Nanobody mutations on a helical target: reading an interface one candidate at a time

The surface that the binder covers is made of helices and a short loop. The helical part offers methionines, with acidic side chains and a histidine nearby. The loop offers an aromatic ring, an acid and a lysine. So a binder meets grease and charge side by side. The target is the Viral A-type inclusion protein from Salibacter, possibly one domain of it, and the binder is a nanobody (VHH). The complexes here are modelled, and binding is judged from those models; nothing is measured.

Target sequence: MKKIITGVAILALAACGNSSSKKNDENQGERKKLMEDVMALHDKYMPQMDSLKNLNNRLGTQLDSVVKDSAMTIEFENARTQLENASEGMMDWMRNFEKPADSVKKEEAINYLNDQKQLMENVGVEMEKSMHRADSLLNLSKKK

Starting binder sequence: EVQLVESGGGLVQAGGSLRLSCVASGITFGPYFTAWYRQPPGNERDWVATILSGGTSYADSVKGRFTVSRDNAKNTLYLQMNSLEPEDTATYYCWDFRHDIWGQGTLVTVSS

The predicted pose of the binder on its target:
């Protein structure tokens, strides 16, 4: 992970001359598509951050006023933690993502973008799982 | 040392417009995500808009009314806010994800 995310590799290659072969043109198309895919994943999941916050607040409200069972209290607290971890996962990804400079070698930029796309997809899965769990608990309690 | 300074807030009537600015010093915004957040009175900070070179994204509540942009020569992030509603009343913050830095915020008050 450190070697993949090290902007060092990308930064060290920022000085690379460009190559204008036909293979380079095809790879630049792939790079553009991967950037579009990354932005589409951002667009899909960033709005869900408000949903994570809303579910977390609703679990907290029910803990304060309705939930009396100690096992259910633990389930609600664990679900809140899962929502918070999912939210931090998205923020972490946003923090660490760096758009490759145009001067970065195309193969390295493509590899980086594919890895980042996969990481963002994994973040999105964790967000969805945490929301599903929170929804399920809120439905079980029925009253809030 | 990284510092973000927001400006452009003020009192405006519903339907009006404002343009917020966020000037960075100590870094350039570069290839990283930057965003606008807002904190309505008595509430938590909410995401408003994100910009990365070549792409923008918006919260549903502001789509079509707000436009985020960036001027690299001035090292400045902007938020153009049109068709303002009382629900847009908040302190608006600029956020640099990489350095985990907020500015002090600029207050926008929208009266009906």
């Amino acid at each position: 992970m450190k070697k993949i995310i090290t902007g060092v590799a990308i930064l060290a290659l920022a000085a690379c001359g460009n190559s204008s072969s036909k293979k380079n043109d095809e790879n630049q198309g792939e790079r553009k598509k991967l950037m579009e895919d990354v932005m589409a994943l951002h667009d899909k999941y960033m709005p869900q951050m408000d949903s994570l916050k809303n579910l977390n607040n609703r679990l907290g409200t029910q803990l304060d006023s309705v939930v009396k069972d100690s096992a259910m209290t633990i389930e609600f607290e664990n679900a809140r933690t899962q929502l918070e971890n999912a939210s931090e996962g998205m923020m972490d990804w946003m923090r660490n993502f760096e758009k490759p400079a145009d001067s970065v070698k195309k193969e390295e930029a493509i590899n980086y973008l594919n890895d980042q796309k996969q990481l963002m997809e994994n973040v999105g899965v964790e967000m969805e799982k945490s929301m599903h769990r929170a929804d399920s608990l809120l439905n079980l309690s029925k009253k809030k | 040392e990284v510092q973000l300074v927001e400006s452009g807030g003020g009192l405006v009537q519903a339907g009006g417009s404002l343009r917020l600015s966020c000037v960075a010093s100590g870094i350039t915004f570069g290839p990283y995500f930057t965003a606008w957040y807002r904190q309505p009175p008595g509430n938590e900070r909410d995401w408003v808009a994100t910009i990365l070179s070549g792409g923008t994204s918006y919260a549903d509540s502001v789509k079509g009314r707000f436009t985020v942009s960036r001027d690299n020569a001035k090292n400045t992030l902007y938020l153009q806010m049109n068709s303002l509603e009382p629900e847009d009343t908040a302190t608006y913050y600029c956020w640099d994800f990489r350095h985990d830095i907020w500015g002090q915020g600029t207050l926008v008050t929208v009266s009906s």

Residues are numbered sequentially along each chain, not by an antibody scheme. In the starting model, the binder's CDR1 residues P31 and Y32 sit by the target loop at E98 and K99, while F33 reaches target M39, W93, M94 and F97. In CDR2, T50 packs on target H42, L52 on target M39, F97 and K99, and S57 hydrogen-bonds to target D43. In CDR3, binder F97 packs on target M91 and M94. Framework D46 lies close to target D50, a like charge. Each candidate below changes the running best, which at first is this starting binder.

1. The first candidate is S57Y + R98Y, one mutation in CDR2 and one in CDR3. Were the binder to take on both, the predicted result would be a large loss of binding. In the running best, S57 hydrogen-bonds to target D43 and R98 hydrogen-bonds to the backbone of target N96. With both tyrosines the model no longer places either residue reliably, so the new contacts cannot be read. One possible reason is size, since tyrosine is far bulkier than serine. The running best stays as it was.

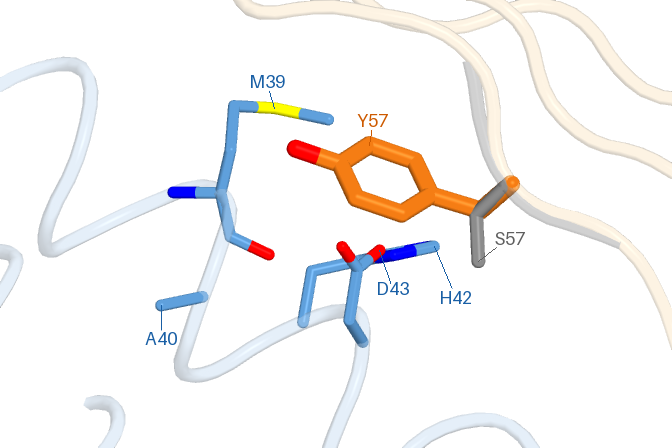
S57Y laid onto the earlier design's pose, with the old side chain gray, the new one orange and target residues M39, A40, H42 and D43 blue. Dashes in these pictures mark polar contacts in a single prediction; some don't hold up in repeat predictions, and the text doesn't count them.

2. The CDR1 pair P31Y + Y32H in the binder is predicted to weaken binding to the target, and severely. Before the change, P31 packs on target E98 and K99 and shares a backbone-to-backbone hydrogen bond with K99, while Y32 packs on target E98. Afterwards neither residue has a dependable modelled position. The contacts therefore show what is at stake, but not how it fails. The pair is dropped.

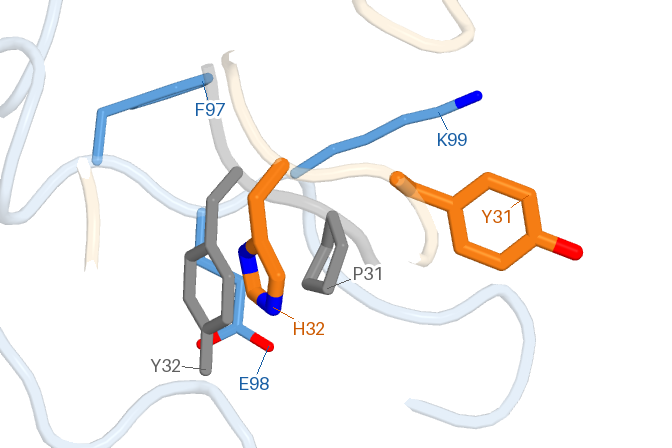
P31Y and Y32H beside target residues F97, E98 and K99.

3. Next come two neighbours in CDR2, G54D + G55I. The variant shows better predicted binding, and it becomes the running best. G54 has no steady contact with the target and G55 only grazes target M39. D54 now forms a salt bridge with target K99, and I55 packs on target M39. Framework E44 also gains contacts with target K53 and N57, while R98 gives up its hydrogen bond to the backbone of target N96. The likely reason is a match of character: acid to lysine, and grease to methionine. The two shares cannot be separated.

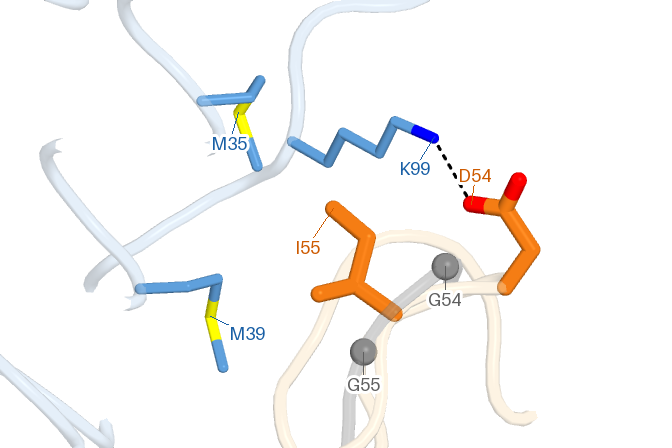
G54D and G55I beside target residues M35, M39 and K99.

4. Two serines in CDR2 become alanines: S53A + S57A. Following these mutations, the target is expected to be bound far worse than by the running best. A53 still packs on target K99, as S53 does. A57 packs on target D43, but the hydrogen bond that S57 makes there is gone. Hydrogen bonds from E44 to target N57 and from T50 to target H42 also vanish, as does the salt bridge from D54 to target K99. Alanine has no polar group in its side chain, which probably matters most facing the acid D43. The serines stay.

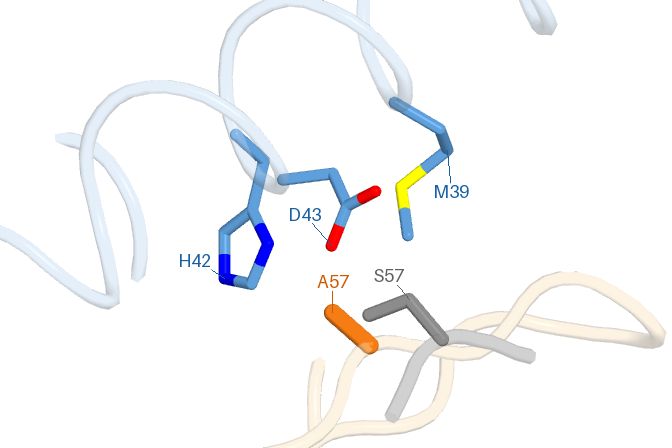
S57A beside target residues M39, H42 and D43.

5. Here two aromatic residues are cut back to glycine, Y32G in CDR1 and F97G in CDR3. Were the binder to take on both, the predicted result would be an improvement in binding, and the pair is carried forward. This is instructive, because direct contact is lost: Y32 packs on target E98 and binder F97 packs on target M46, M91 and M94, while the glycines do little more than graze the loop region. Elsewhere, D46 gains a salt bridge with target K53, and L52 now packs on target M35 and M39. E44 loses its own salt bridge with K53. Removing bulk may let neighbours settle better, but the contacts do not prove it.

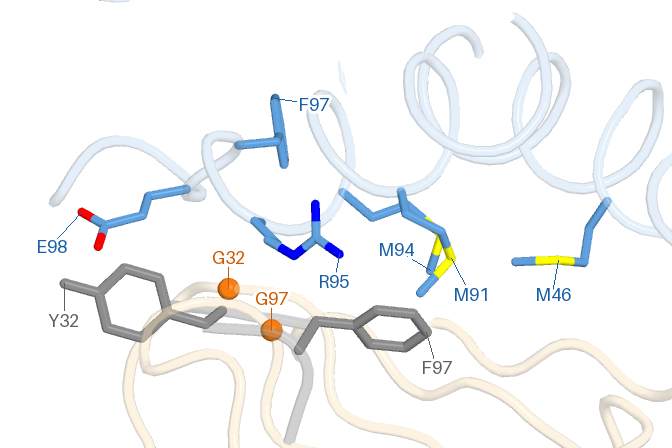
F97G and Y32G beside target residues M46, M91, M94, R95, F97 and E98.

6. The CDR2 pair L52I + S53G in the binder is predicted to leave binding to the target about as it is. L52 packs on target M35, M39 and F97; I52 keeps M39 and F97, and swaps M35 for K99. S53 hydrogen-bonds to target K99 and packs on it, whereas G53 only brushes it. Y37 gains packing on target M46. Isoleucine is as greasy as leucine and similar in size, which may be why so little changes. With no gain, the running best is kept.

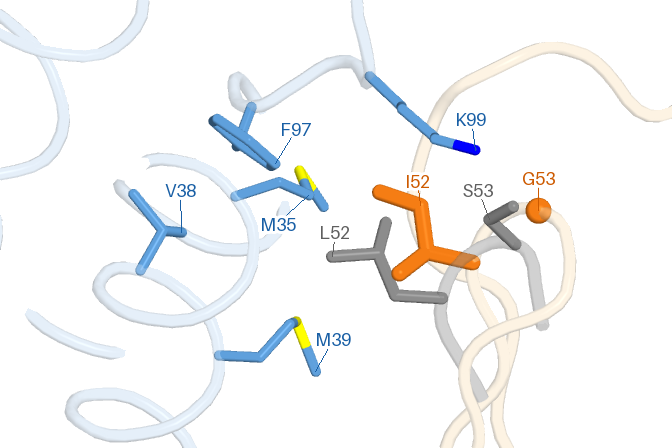
L52I and S53G beside target residues M35, V38, M39, F97 and K99.

7. This candidate joins P31L in CDR1 to G97Y in CDR3. The variant shows poorer predicted binding. L31 keeps the backbone hydrogen bond with target K99 and the packing there, but trades target E98 for A101. Y97 gains packing on target M91 and M94, where G97 barely meets R95. Against that, D46 loses its salt bridge with target K53, and W95 loses its packing on target M94 and R95. The new ring may be crowding W95. The pair is not kept.

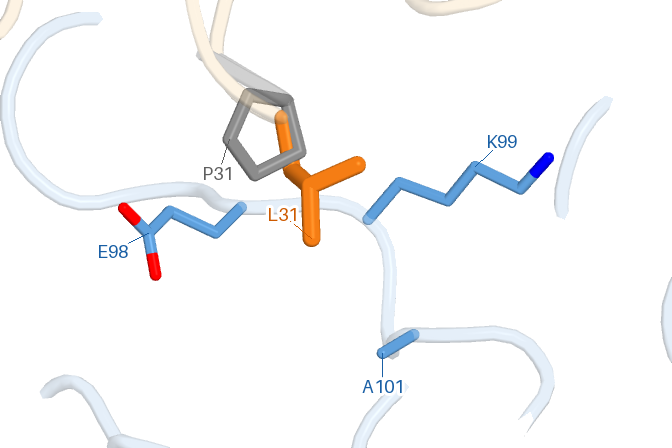
P31L beside target residues E98, K99 and A101.

8. Following L52M in CDR2 and R98N in CDR3, the target is expected to be bound far worse than by the running best. M52 still packs on target M39 and F97, exchanging M35 for K99. R98 packs on target E98 and forms a salt bridge with it; N98 does neither, and only touches M94. The whole binder also shifts in the model, and P31 loses its packing on E98 and its hydrogen bond with K99. Asparagine carries no charge to answer the acid E98, a plausible part of the loss. The running best stands.

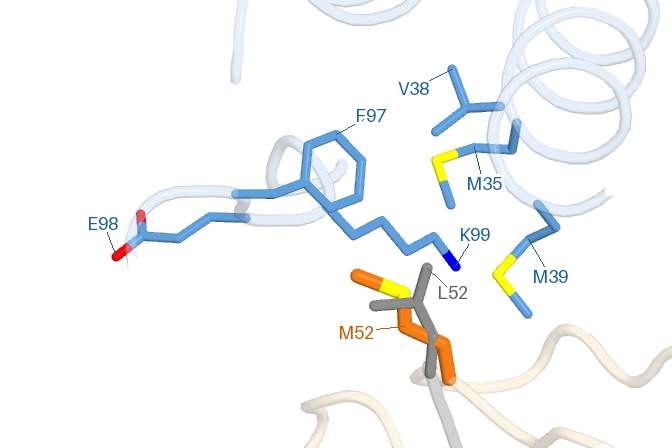
L52M beside target residues M35, V38, M39, F97, E98 and K99.

9. Two phenylalanines go in together, L52F in CDR2 and G97F in CDR3. Were the binder to take on both, the predicted result would be a large loss of binding. Yet both side chains gain contacts. F52 keeps target M35, M39 and F97 and adds E98 and K99; binder F97 packs on target M91 and M94. The cost appears elsewhere: P31 loses its contacts with E98 and its hydrogen bond with K99, and D46 loses its salt bridge with K53. Added bulk may be displacing these neighbours. Neither mutation is kept.

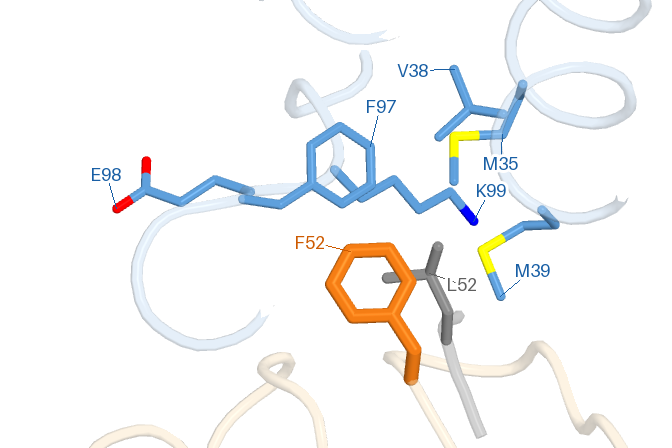
L52F beside target residues M35, V38, M39, F97, E98 and K99.

10. The pair F33V in CDR1 and D100E in CDR3 is predicted to weaken binding to the target. F33 packs on target M39, H42, W93, M94 and F97; V33 keeps only M94. E100 holds the same packing and salt bridge with target R95 that D100 has. The shrunken side chain at position 33 is the clearer suspect, though the two mutations were not tested apart. The running best remains.

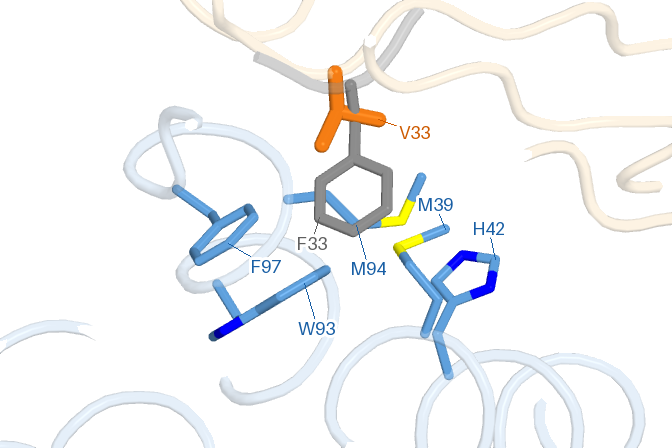
F33V beside target residues M39, H42, W93, M94 and F97.

11. Now T56S in CDR2 is paired with D100L in CDR3. The variant shows poorer predicted binding. Position 56 barely meets target M39 with either residue. D100 packs on target R95 and forms a salt bridge with it, while L100 only packs. Leucine has no charge to pair with arginine, and this lost bridge is the likeliest reason. The pair is set aside.

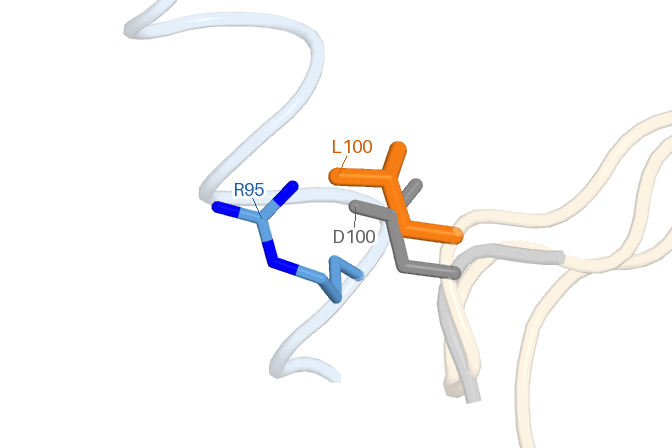
D100L beside target residue R95.

12. Following I55F in CDR2 and D100Q in CDR3, the target is expected to be bound about as well as by the running best. F55 packs on target M35 and M39, as I55 does, and adds E36. Q100 still packs on target R95 but loses the salt bridge. Y37 and W47 pick up packing on target M46 and P47. These gains may offset the lost bridge, though the model cannot say so firmly. The running best is unchanged.

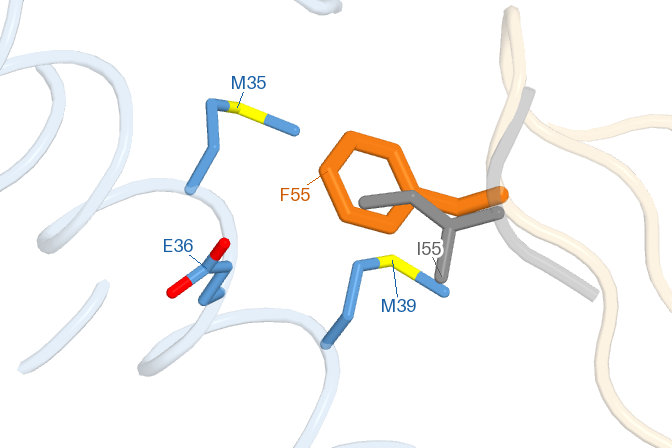
I55F beside target residues M35, E36 and M39.

13. Were the binder to take on S57T in CDR2 and R98G in CDR3, the predicted result would be a loss of binding. T57 packs on target D43 but no longer hydrogen-bonds to it. G98 merely grazes target R95, so the packing and salt bridge that R98 has with target E98 are gone. E44 and T50 also lose their hydrogen bonds to target N57 and H42. Glycine has no side chain to carry a charge, which fits the loss at E98. Both original residues stay.

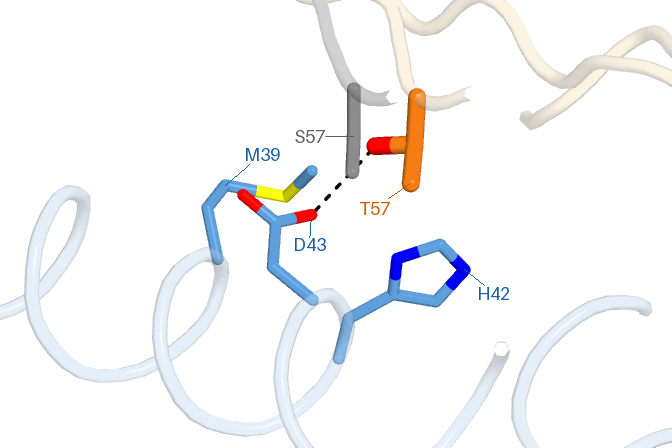
S57T beside target residues M39, H42 and D43.

14. The pair D54S in CDR2 and G97F in CDR3 is predicted to weaken binding to the target greatly. D54 has no steady target contact in the running best, and S54 has none either. Binder F97 packs on target M91 and M94, but W95 loses its packing on target M94 and R95. As with tyrosine at position 97, a large ring may be disturbing W95. The pair is rejected.

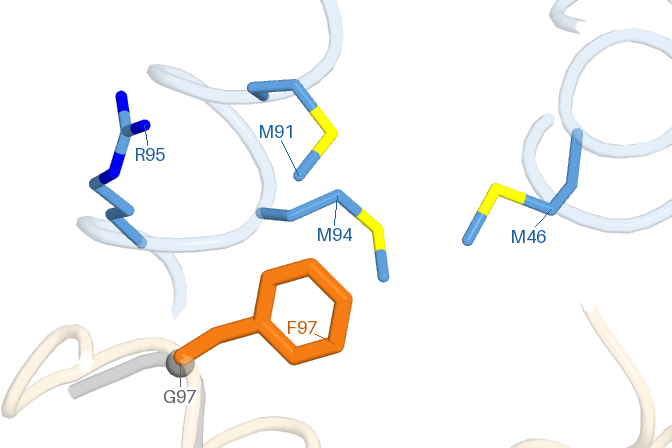
G97F beside target residues M46, M91, M94 and R95.

15. This candidate combines G32L in CDR1 with R98G in CDR3. The variant shows far poorer predicted binding. L32 gains little, only light touches on target R95 and F97. G98 loses the packing and salt bridge with target E98. The binder shifts in the model, and P31 loses its packing on E98 and its hydrogen bond with K99. The missing positive charge opposite E98 is again a reasonable suspect. The running best is retained.

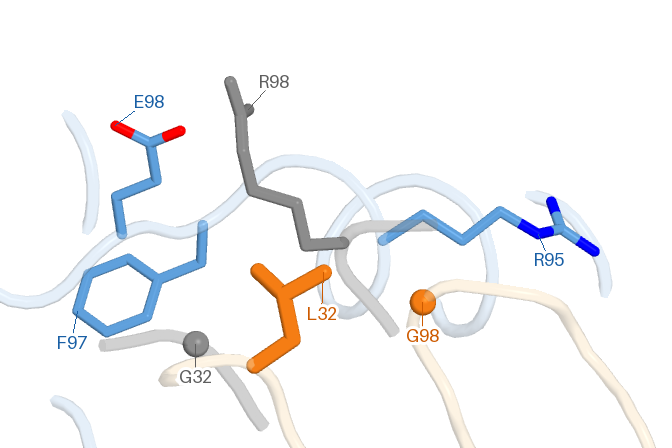
R98G and G32L beside target residues R95, F97 and E98.

16. Following F33T in CDR1 and I55F in CDR2, the target is expected to be bound worse than by the running best. T33 hydrogen-bonds to the backbone of target M94 and packs on that residue, but gives up M39, H42, W93 and F97. F55 again packs on target M35, E36 and M39. D54 gains a salt bridge with target K99, while L52 loses M35. Threonine is too small to replace the broad greasy contact of F33, which probably outweighs its one hydrogen bond. The pair is not carried forward.

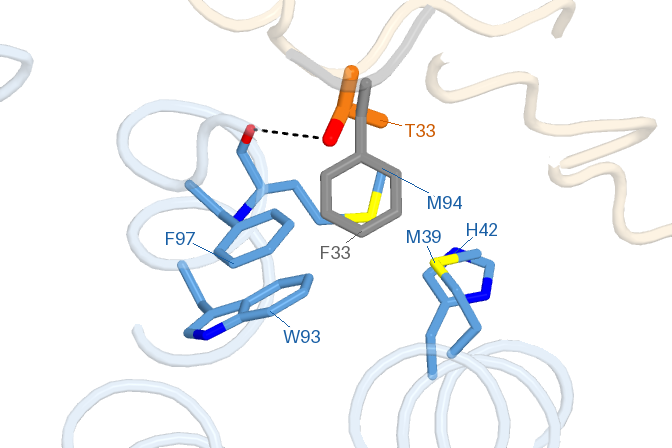
F33T beside target residues M39, H42, W93, M94 and F97.

The overall best is therefore the starting binder with G54D, G55I, Y32G and F97G. It is predicted to bind far better than the start.

Final binder sequence: EVQLVESGGGLVQAGGSLRLSCVASGITFGPGFTAWYRQPPGNERDWVATILSDITSYADSVKGRFTVSRDNAKNTLYLQMNSLEPEDTATYYCWDGRHDIWGQGTLVTVSS

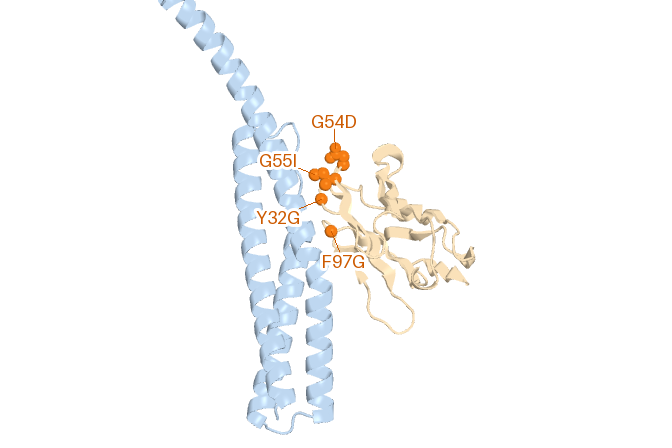
The whole final complex, with the target pale blue, the binder pale orange and the side chains that differ from the start as orange spheres.

What does this target want from a binder? Every candidate changes two residues at once, so these lessons are what the predictions favor, not proofs about single mutations. Against the methionines and target F97, they favor a large aromatic at position 33, where valine and threonine both come with losses. They favor a mid-sized greasy residue at 52, leucine or perhaps isoleucine; methionine and phenylalanine appear only in much poorer pairs. At 55, isoleucine serves well, and phenylalanine gives mixed results.

Opposite the charges, they favor R98 facing target E98, and D100 facing target R95, though glutamine at 100 is tolerated in one pair. Serine at 57 suits target D43: tyrosine, alanine and threonine all accompany losses. P31 is best left alone beside E98 and K99. D54 may help with K99, but its salt bridge comes and goes between models.

The main thing to avoid is bulk where glycine now sits. At position 97, tyrosine and phenylalanine regain contact with the target's methionines, yet every such pair is predicted to bind worse; leucine at 32 fares no better. More contact at one residue is not a better interface if its neighbours lose theirs.